The antibody Fv covered a largely helical, arginine-rich surface and the adjoining loops of its target, a methylated-DNA-[protein]-cysteine S-methyltransferase DNA binding domain-containing protein from Actinomycetota. All structures and binding outcomes here were computed, not measured.

Target: MTPEEYTEAVLRMVERIPSGRVMTYGAIADALADESGRNSARRVGTIMARHGGGVPWHRVVGAGGRLPPGHENEARRRLTAEGVPFRGDRVAPSAIN

Starting Fv: VH: EVQLVESGAEVKKPGSSVKVSCKASGDDFDDLALSWVRQAPGQGLEWMGGIIIFDGEANYAQKFQGRVTITADESTSTAYMELSSLRSEDTAVYYCARLELFPPYGHDGWGTLDVWGQGTTVTVSS VL: QSALTQPASVSGSLGQSVTISCTGSSSDVGRYGYVSWYQQHPGKAPNLMIYDTKPASGVSNRFSGSKSGNTASLTISGLQAEDEADYYCSSGAGPDTVVFGGGTKLTVL

Folding the sequences together gives this model.
């Protein structure tokens, strides 16, 4: 899988996350591991940082439901509007797929 | 844990080039983003540029555009920074550092330098 | 690259608090900017202390970051002798771009 193909696969997967649900960077990496031969949450995070502005980036969270650094307020606002429950500053485990 | 080990000190003449290496261990090399930062004696930190390893995309500070080239060799887990047309004001410690990137809202992402090499001293003198 | 402005030096007494400022544009510091803070002891590589307003892993809670308008601030409380160092703020305009402030020398009295 080329870097461009991997990038598109990540973005396509994020576009398919339903409203009210979230995925972790690691879960996205795991889902693509067999086809790509790679399993790296960091690589997914890098792709989101560079190309994620046009996809529902607020539905992608870090381990334990951690919201994107620097964008926590906007992500929380969007996720709350979609019915995603929170425990403190993190997305509740029941919403993480 | 990621560790970054840089090549040894260099003494260069004006007009020559220097190529500093940065070997990464403790993580999958092609998942890294790396930056090069220099510091002249008694001066502040100065970002020179960086590279995203897996796609080979390098990016440079405007001040160094045309003089700096940043590359990576995945087979040896090593990144390189080459600075050409050296002048005495290029005397500095040259650091490589891991760039940790954070996903954006509607914009390009942002990042921090969370792991640093030990630095390479480059001295340019006639 | 945008400039980030820091005072050249600050000082504080043992056990007290000190604040170091970093002023830039709205894109570097303000509405869309995110500031990190680095500590550098003489002869050593810099060390990440704060990213945005949060302490980096393993960093004492004596170190805190804040932002108001186009100014980010690093506050160090309960000053200790080992806090004497140079401090740099940084920001980026994109995922691959970093800009540093000029640095602030902290002297602990």
């Amino acid at each position: 899988m080329t870097p461009e193909e991997y990038t598109e696969a990540v973005l396509r997967m994020v576009e398919r996350i339903p409203s009210g649900r979230v995925m972790t960077y690691g879960a996205i990496a795991d889902a693509l591991a067999d086809e790509s031969g790679r399993n790296s949450a960091r690589r997914v995070g890098t792709i989101m940082a560079r190309h994620g502005g046009g996809v529902p980036w607020h539905r992608v969270v870090g381990a334990g439901g951690r919201l994107p650094p620097g964008h926590e307020n906007e992500a929380r606002r969007r996720l709350t509007a979609e019915g995603v429950p929170f425990r403190g500053d993190r997305v509740a485990p029941s919403a993480i797929n | 844990e990621v560790q970054l080990v840089e090549s040894g000190a260099e003494v260069k003449k004006p007009g020559s080039s220097v190529k500093v290496s940065c070997k990464a261990s403790g993580d999958d090399f092609d998942d890294l983003a790396l930056s090069w930062v220099r510091q002249a004696p008694g001066q502040g930190l100065e970002w020179m540029g960086g590279i995203i390893i897996f796609d080979g995309e390098a990016n440079y500070a405007q001040k160094f555009q045309g003089r700096v080239t940043i590359t990576a060799d995945e087979s040896t887990s090593t990144a390189y920074m080459e600075l050409s047309s050296l002048r005495s004001e290029d005397t500095a410690v040259y650091y490589c550092a891991r760039l940790e990137l954070f996903p954006p809202y509607g914009h390009d992402g942002w990042g921090t330098l969370d792991v640093w090499g030990q630095g390479t001293t480059v001295t340019v003198s006639s | 690259q945008s400039a980030l402005t820091q005072p050249a030096s600050v000082s504080g007494s043992l056990g007290q608090s000190v604040t170091i400022s970093c002023t830039g544009s709205s894109s570097d510091v303000g509405r869309y900017g995110y500031v990190s803070w680095y500590q550098q002891h003489p002869g050593k590589a810099p060390n990440l202390m704060i990213y945005d307003t949060k302490p980096a892993s393993g960093v004492s809670n004596r170190f805190s970051g804040s932002k108001s308008g186009n100014t980010a601030s690093l506050t160090i409380s309960g000053l200790q002798a080992e806090d004497e160092a140079d401090y740099y703020c940084s920001s980026g305009a994109g995922p691959d771009t970093v800009v540093f402030g000029g640095g602030t020398k902290l002297t602990v009295l």

Binder residues are marked HC (heavy chain) or LC (light chain), and unmarked residues are the target's. Numbering is sequential along each chain.

## Round 1

HC D30→E/D108→K strengthened predicted binding, and the variant became the working design. HC E30 kept the aspartate's salt bridges to R38 and R43, perhaps reaching them more comfortably, while HC K108 gave up a glancing contact with A49. Elsewhere, HC D31 gained packing against R42, and HC Y105 a hydrogen bond to E74.

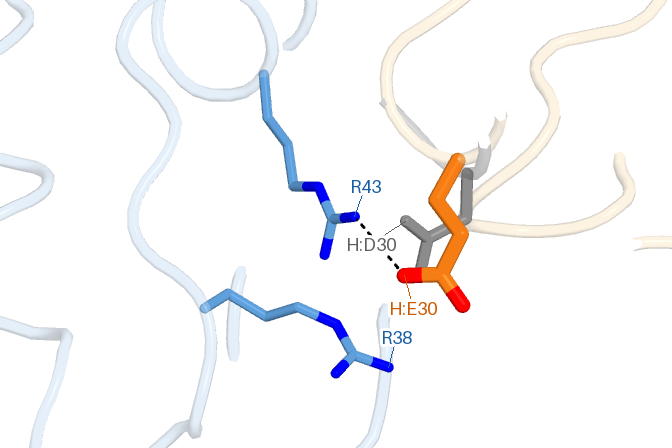
HC D30→E beside R38 and R43, with the old side chain gray, the new orange and target residues blue. Throughout, dashed lines are the polar contacts of just the one model drawn; the text goes by what most predictions agree on, which may be fewer bonds.

## Round 2

The HC E100→D/L101→V/G106→I variant was predicted to bind far more weakly and could not be placed reliably. HC E100 had paired with R42, HC L101 had grazed T46, A49 and R50, and HC G106 had brushed W57. A shorter acid or a stiffer loop may have been responsible.

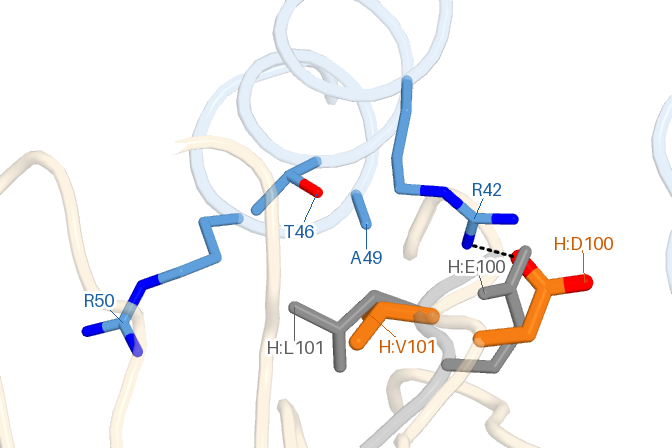
HC E100→D/L101→V near R42, T46, A49 and R50.

## Round 3

With HC D31→Q/F54→M/F102→L, the modelled complex was far looser and its geometry uncertain. HC D31 had bonded to S40 and R43, HC F54 had rested against P3 and R43, and HC F102 against P69. Losing a charge and both rings plausibly undermined several anchors together.

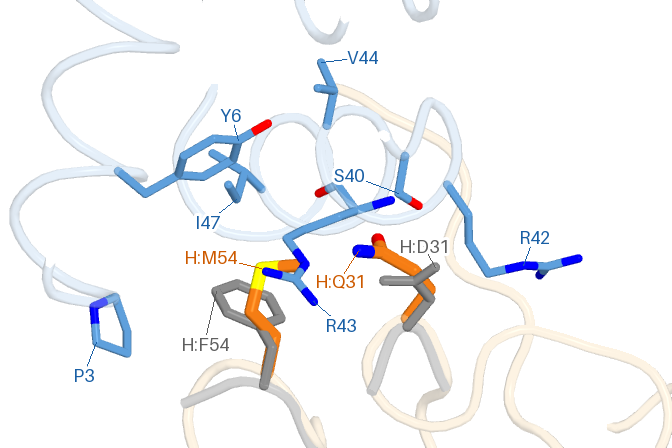
HC D31→Q/F54→M overlaid on the earlier pose, near P3, S40 and R43.

## Round 4

HC D28→N/D55→Y/Y105→A improved predicted binding and was carried forward. HC Y55 traded a salt bridge with R50 for packing against P3, R50 and H51 and hydrogen bonds to T7 and H51, a patch apparently suited to a ring with a polar tip. HC A105 lost the tyrosine's contacts with W57 and E74 but made a backbone hydrogen bond to H71. HC N28 merely skimmed R43.

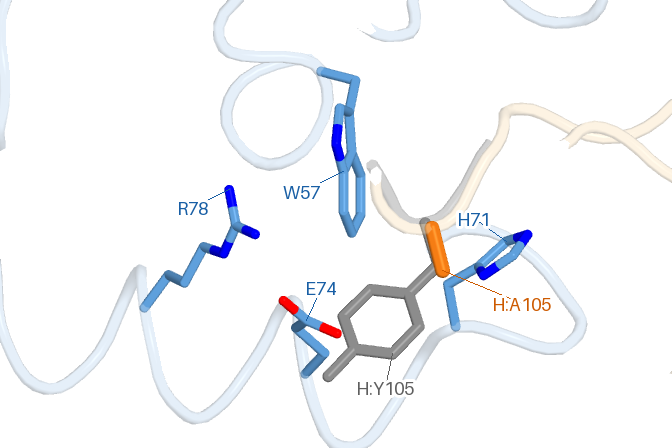
HC Y105→A near W57, H71 and E74.

## Round 5

Built from that design, HC D31→Y/Y55→W was a much weaker predicted binder, with no dependable placement. Tyrosine could not reproduce HC D31's salt bridge to R43, and the bulkier tryptophan may have disrupted HC Y55's hydrogen bonds to T7 and H51.

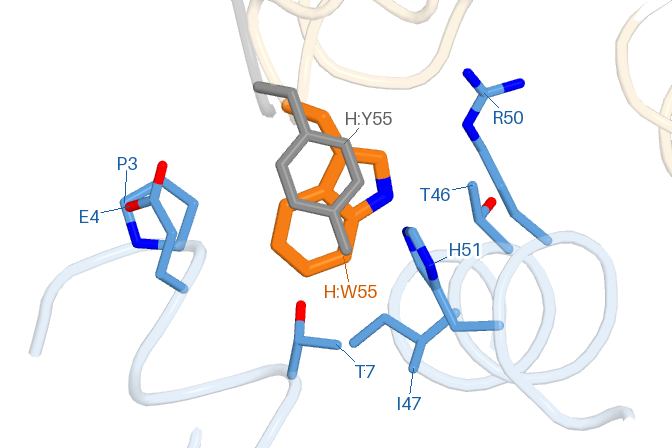
HC Y55→W near P3, T7, R50 and H51.

## Round 6

The complex bearing HC P103→L/H107→G/W110→G was predicted to be looser. HC L103 left Y25 but added A49, G52 and W57, and HC 107 stayed out of contact. Removing HC W110 erased its hydrogen bond to the P69 backbone and its packing along P69 to H71. LC Y34 and LC Y51 also lost contacts there, suggesting that the indole had supported its neighbours.

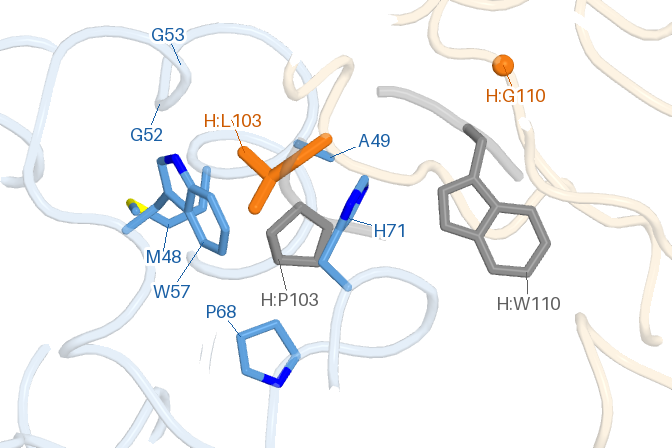
HC P103→L/W110→G near M48, W57 and H71.

## Round 7

HC E30→D/D31→N with LC D96→Y sharply weakened predicted binding and left the binding mode unresolved. Both HC acids had paired with R43, while LC D96 had only grazed R50. Asparagine preserves aspartate's size, so the lost charge was one plausible cause.

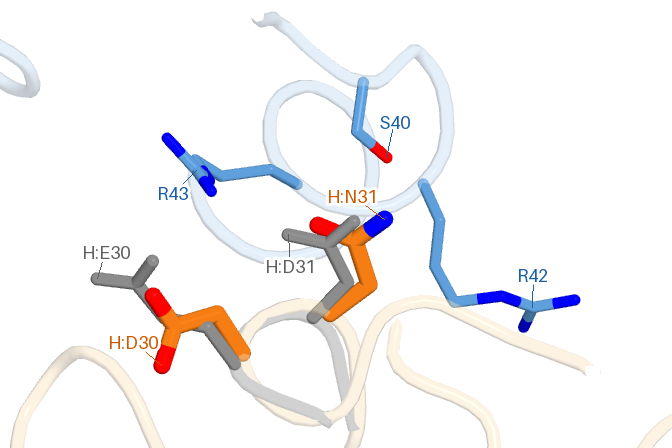
HC E30→D/D31→N overlaid on the earlier pose, near S40, R42 and R43.

## Round 8

The HC F54→V/A105→K/G109→R variant was computed to bind far more weakly, without a trustworthy orientation. Valine probably could not span P3, Y6 and R43 as HC F54 had. Small residues beside H71 and A49 also became long cations facing an already basic target.

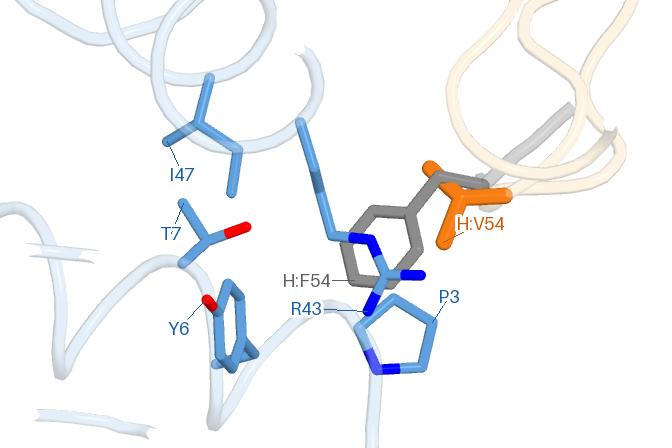
HC F54→V overlaid on the earlier pose, near P3, Y6 and R43.

## Round 9

With HC D31→G/G106→I and LC Y51→W, the predicted complex was much looser and poorly defined. Glycine removed the side chain that had held S40 and R43. Added bulk where HC G106 had skirted G53 and W57, and where LC Y51 had met P69, may have compounded the loss.

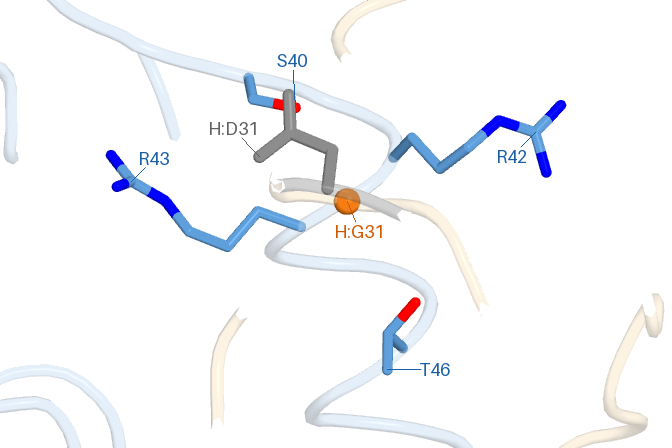
HC D31→G near S40, R42 and R43.

## Round 10

HC G106→W/G109→N greatly reduced predicted binding. The tryptophan found no lasting partner where glycine had brushed G53 and W57, and the asparagine only skimmed A49 and R50. HC W110 lost its hydrogen bond to P69, hinting that the loop's shape depended on one or both glycines.

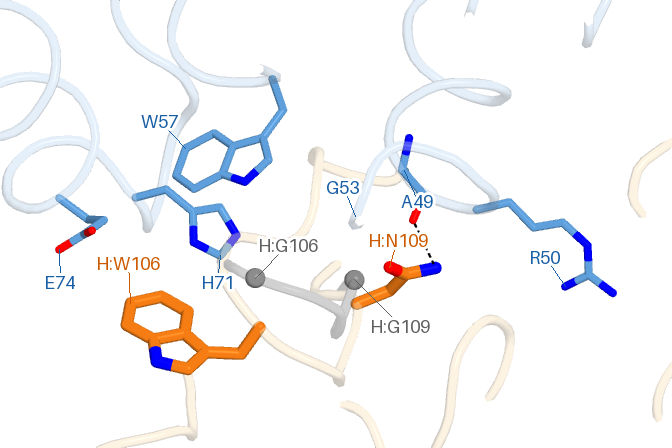
HC G106→W/G109→N near A49, R50, G53 and W57.

## Round 11

The HC R98→W/L101→M/A105→W variant was a far weaker predicted binder. The new side chains lay against R42, T46, and W57 with E74, respectively. However, HC E100's salt bridge to R42 and HC A105's backbone bond to H71 disappeared, and the added packing apparently did not compensate.

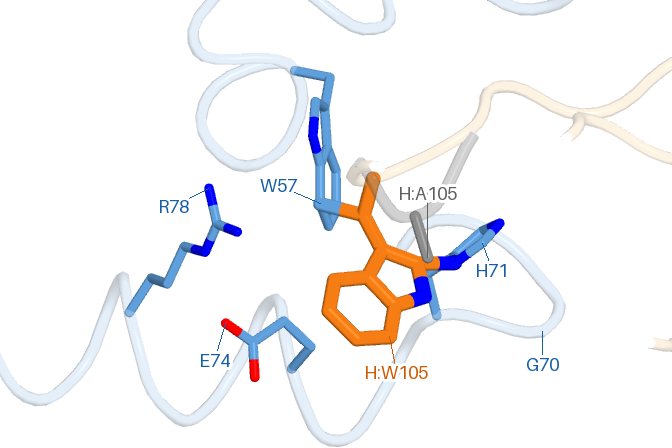
HC A105→W near W57, H71 and E74.

## Round 12

The complex with HC R98→S/L101→I/F102→W was expected to be much looser. Serine removed a like charge near R42, isoleucine settled against A49, and tryptophan retained the P69 contact. These looked harmless, but HC W110 again lost its bond to P69, possibly through crowding.

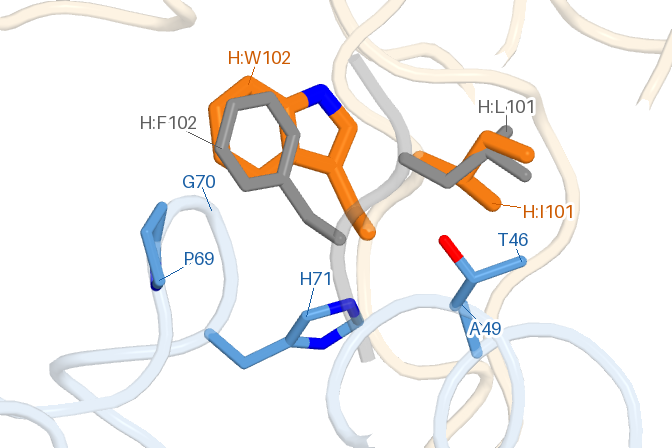
HC L101→I/F102→W near T46, A49 and P69.

## Round 13

HC P103→F/P104→Y weakened predicted binding. HC F103 kept M48 and reached G52 and W57, giving up Y25 and a backbone bond to H71. HC Y104 lost the proline's A49 contact and gained nothing. Adjacent large rings may have fitted this turn poorly.

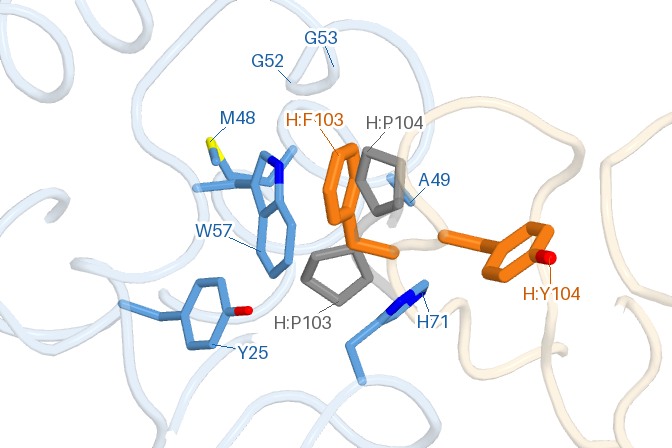
HC P103→F/P104→Y near M48, A49, G52 and W57.

## Round 14

The variant with HC A58→T/P104→H and LC K54→N was the stronger predicted binder and became the working design. HC H104 exchanged A49 for G52 and G53 and bonded backbone to backbone with M48. LC N54 replaced a salt bridge to E72 with a hydrogen bond, while HC T58 stayed off the target. LC Y51 gained a hydrogen bond to R66, and HC Y55 lost its bond to H51. No replacement could be credited alone.

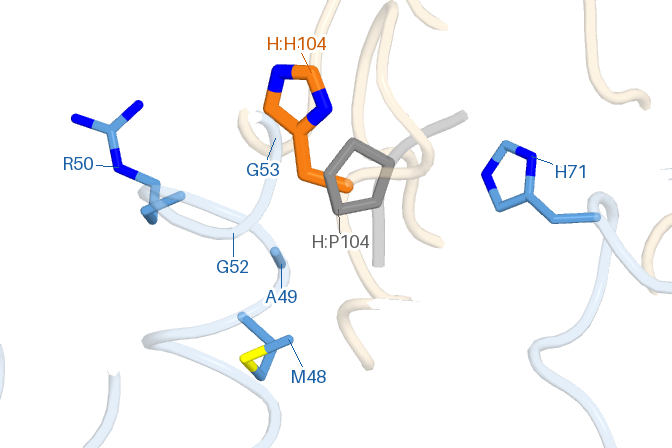
HC P104→H near M48, G52 and G53.

## Round 15

With HC F102→I/P103→I and LC Y34→F, the modelled complex was far looser. HC I102 still met P69, but HC I103 made only glancing contacts where proline had fitted against Y25, M48 and P68. LC F34 lost H71, and HC H104 released M48, G52 and G53, suggesting that the loop had shifted.

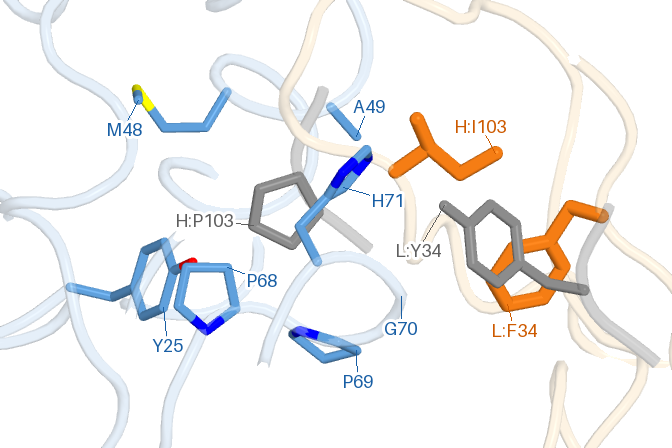
HC P103→I and LC Y34→F near M48, P69, G70 and H71.

## Round 16

HC D31→S/P103→R severely weakened predicted binding, leaving no credible arrangement. Serine could not supply the salt bridge to R43, and arginine brought a charge to a position that had faced the largely nonpolar Y25, M48 and P68. Either could have hurt.

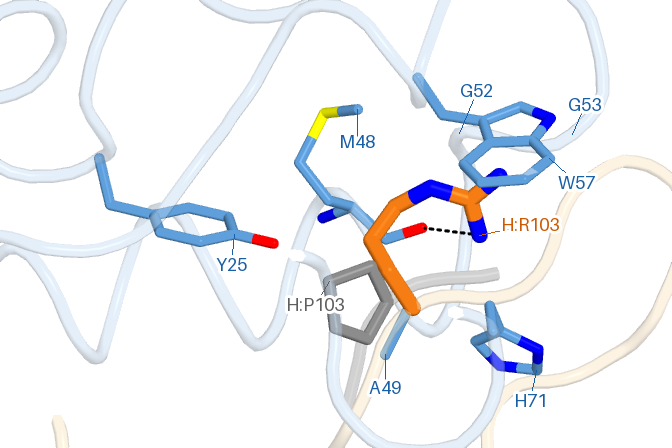
HC P103→R near Y25, M48 and W57.

## Round 17

The variant with HC P103→I and LC Y34→F was predicted to bind more strongly and was kept. HC I103 nestled against M48, G52 and W57, giving up Y25 and P68, and HC A105 took over the backbone bond to H71. LC F34 left H71 and covered P69 and G70, while HC H104 lost M48 and G52. Round 15 differed only by HC F102→I, which therefore accounted for that large drop. The phenyl ring probably helped seat the loop.

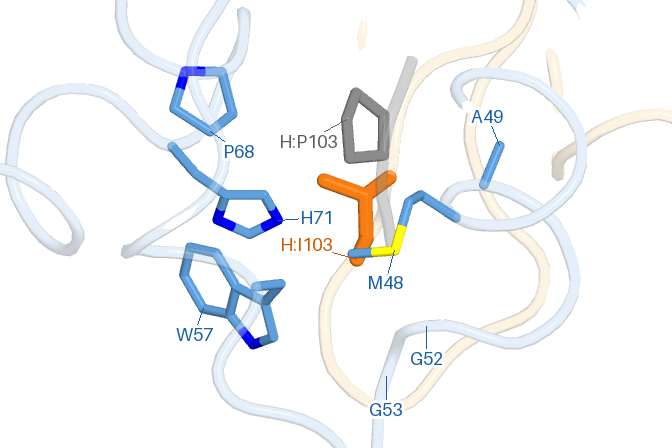
HC P103→I near M48, G52 and W57.

## Round 18

The complex bearing HC E57→Y/R98→D/F102→I was predicted to be much looser. HC Y57 touched R50 but forfeited the salt bridge. HC D98 turned a like-charge approach to R42 into an ion pair, yet HC D27 lost its own pairing with R42. HC I102 kept P69, though its earlier cost made it a suspect.

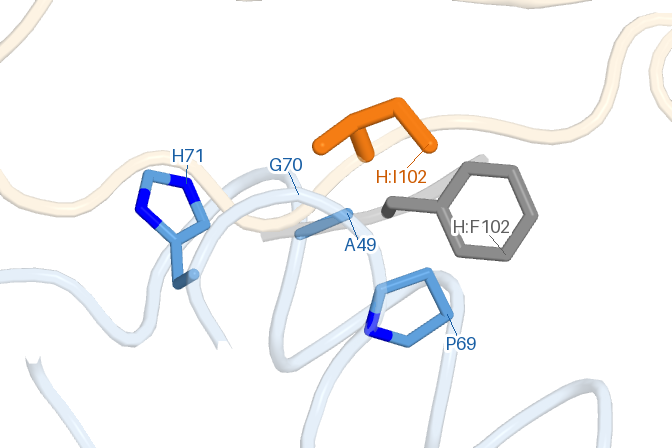
HC F102→I near P69, G70 and H71.

## What the predictions favored

The best design came from round 17 and was predicted to bind far better than the start. It carried HC D28→N/D30→E/D55→Y/A58→T/P103→I/P104→H/Y105→A/D108→K and LC Y34→F/K54→N.

Final Fv: VH: EVQLVESGAEVKKPGSSVKVSCKASGDNFEDLALSWVRQAPGQGLEWMGGIIIFYGETNYAQKFQGRVTITADESTSTAYMELSSLRSEDTAVYYCARLELFIHAGHKGWGTLDVWGQGTTVTVSS VL: QSALTQPASVSGSLGQSVTISCTGSSSDVGRYGFVSWYQQHPGKAPNLMIYDTNPASGVSNRFSGSKSGNTASLTISGLQAEDEADYYCSSGAGPDTVVFGGGTKLTVL

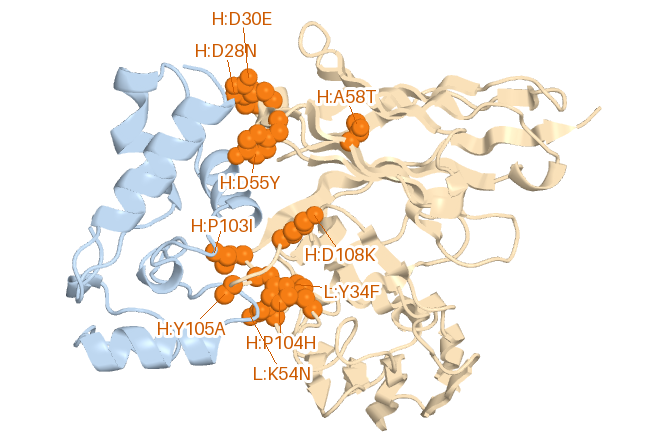
The final complex, with the target pale blue, the binder pale orange and side chains changed from the start as orange spheres.

The predictions favored acids facing the target's arginines: HC E30 at R38 and R43, HC D31 at R43, HC D27 and HC E100 at R42, and HC E57 at R50. They favored aromatics at HC 54 and HC 55 near P3, with the tyrosine also bonding to T7. HC F102, HC W110, LC F34 and LC Y51 supplied further rings around P69 to H71. Between these patches, isoleucine at HC 103 suited M48 and W57 when HC F102 was kept, and a small HC A105 offered its backbone to H71.

The clearest thing to avoid was isoleucine at HC 102, the only replacement whose effect was isolated. Every variant that replaced HC D31, HC F54, HC G106 or HC G109 also had far weaker predicted binding, though always alongside other changes, and removing the like charge at HC R98 never rescued a variant. Overall, the predictions favored keeping the acidic anchors, the aromatic cover and these loop glycines over adding bulk for extra contact.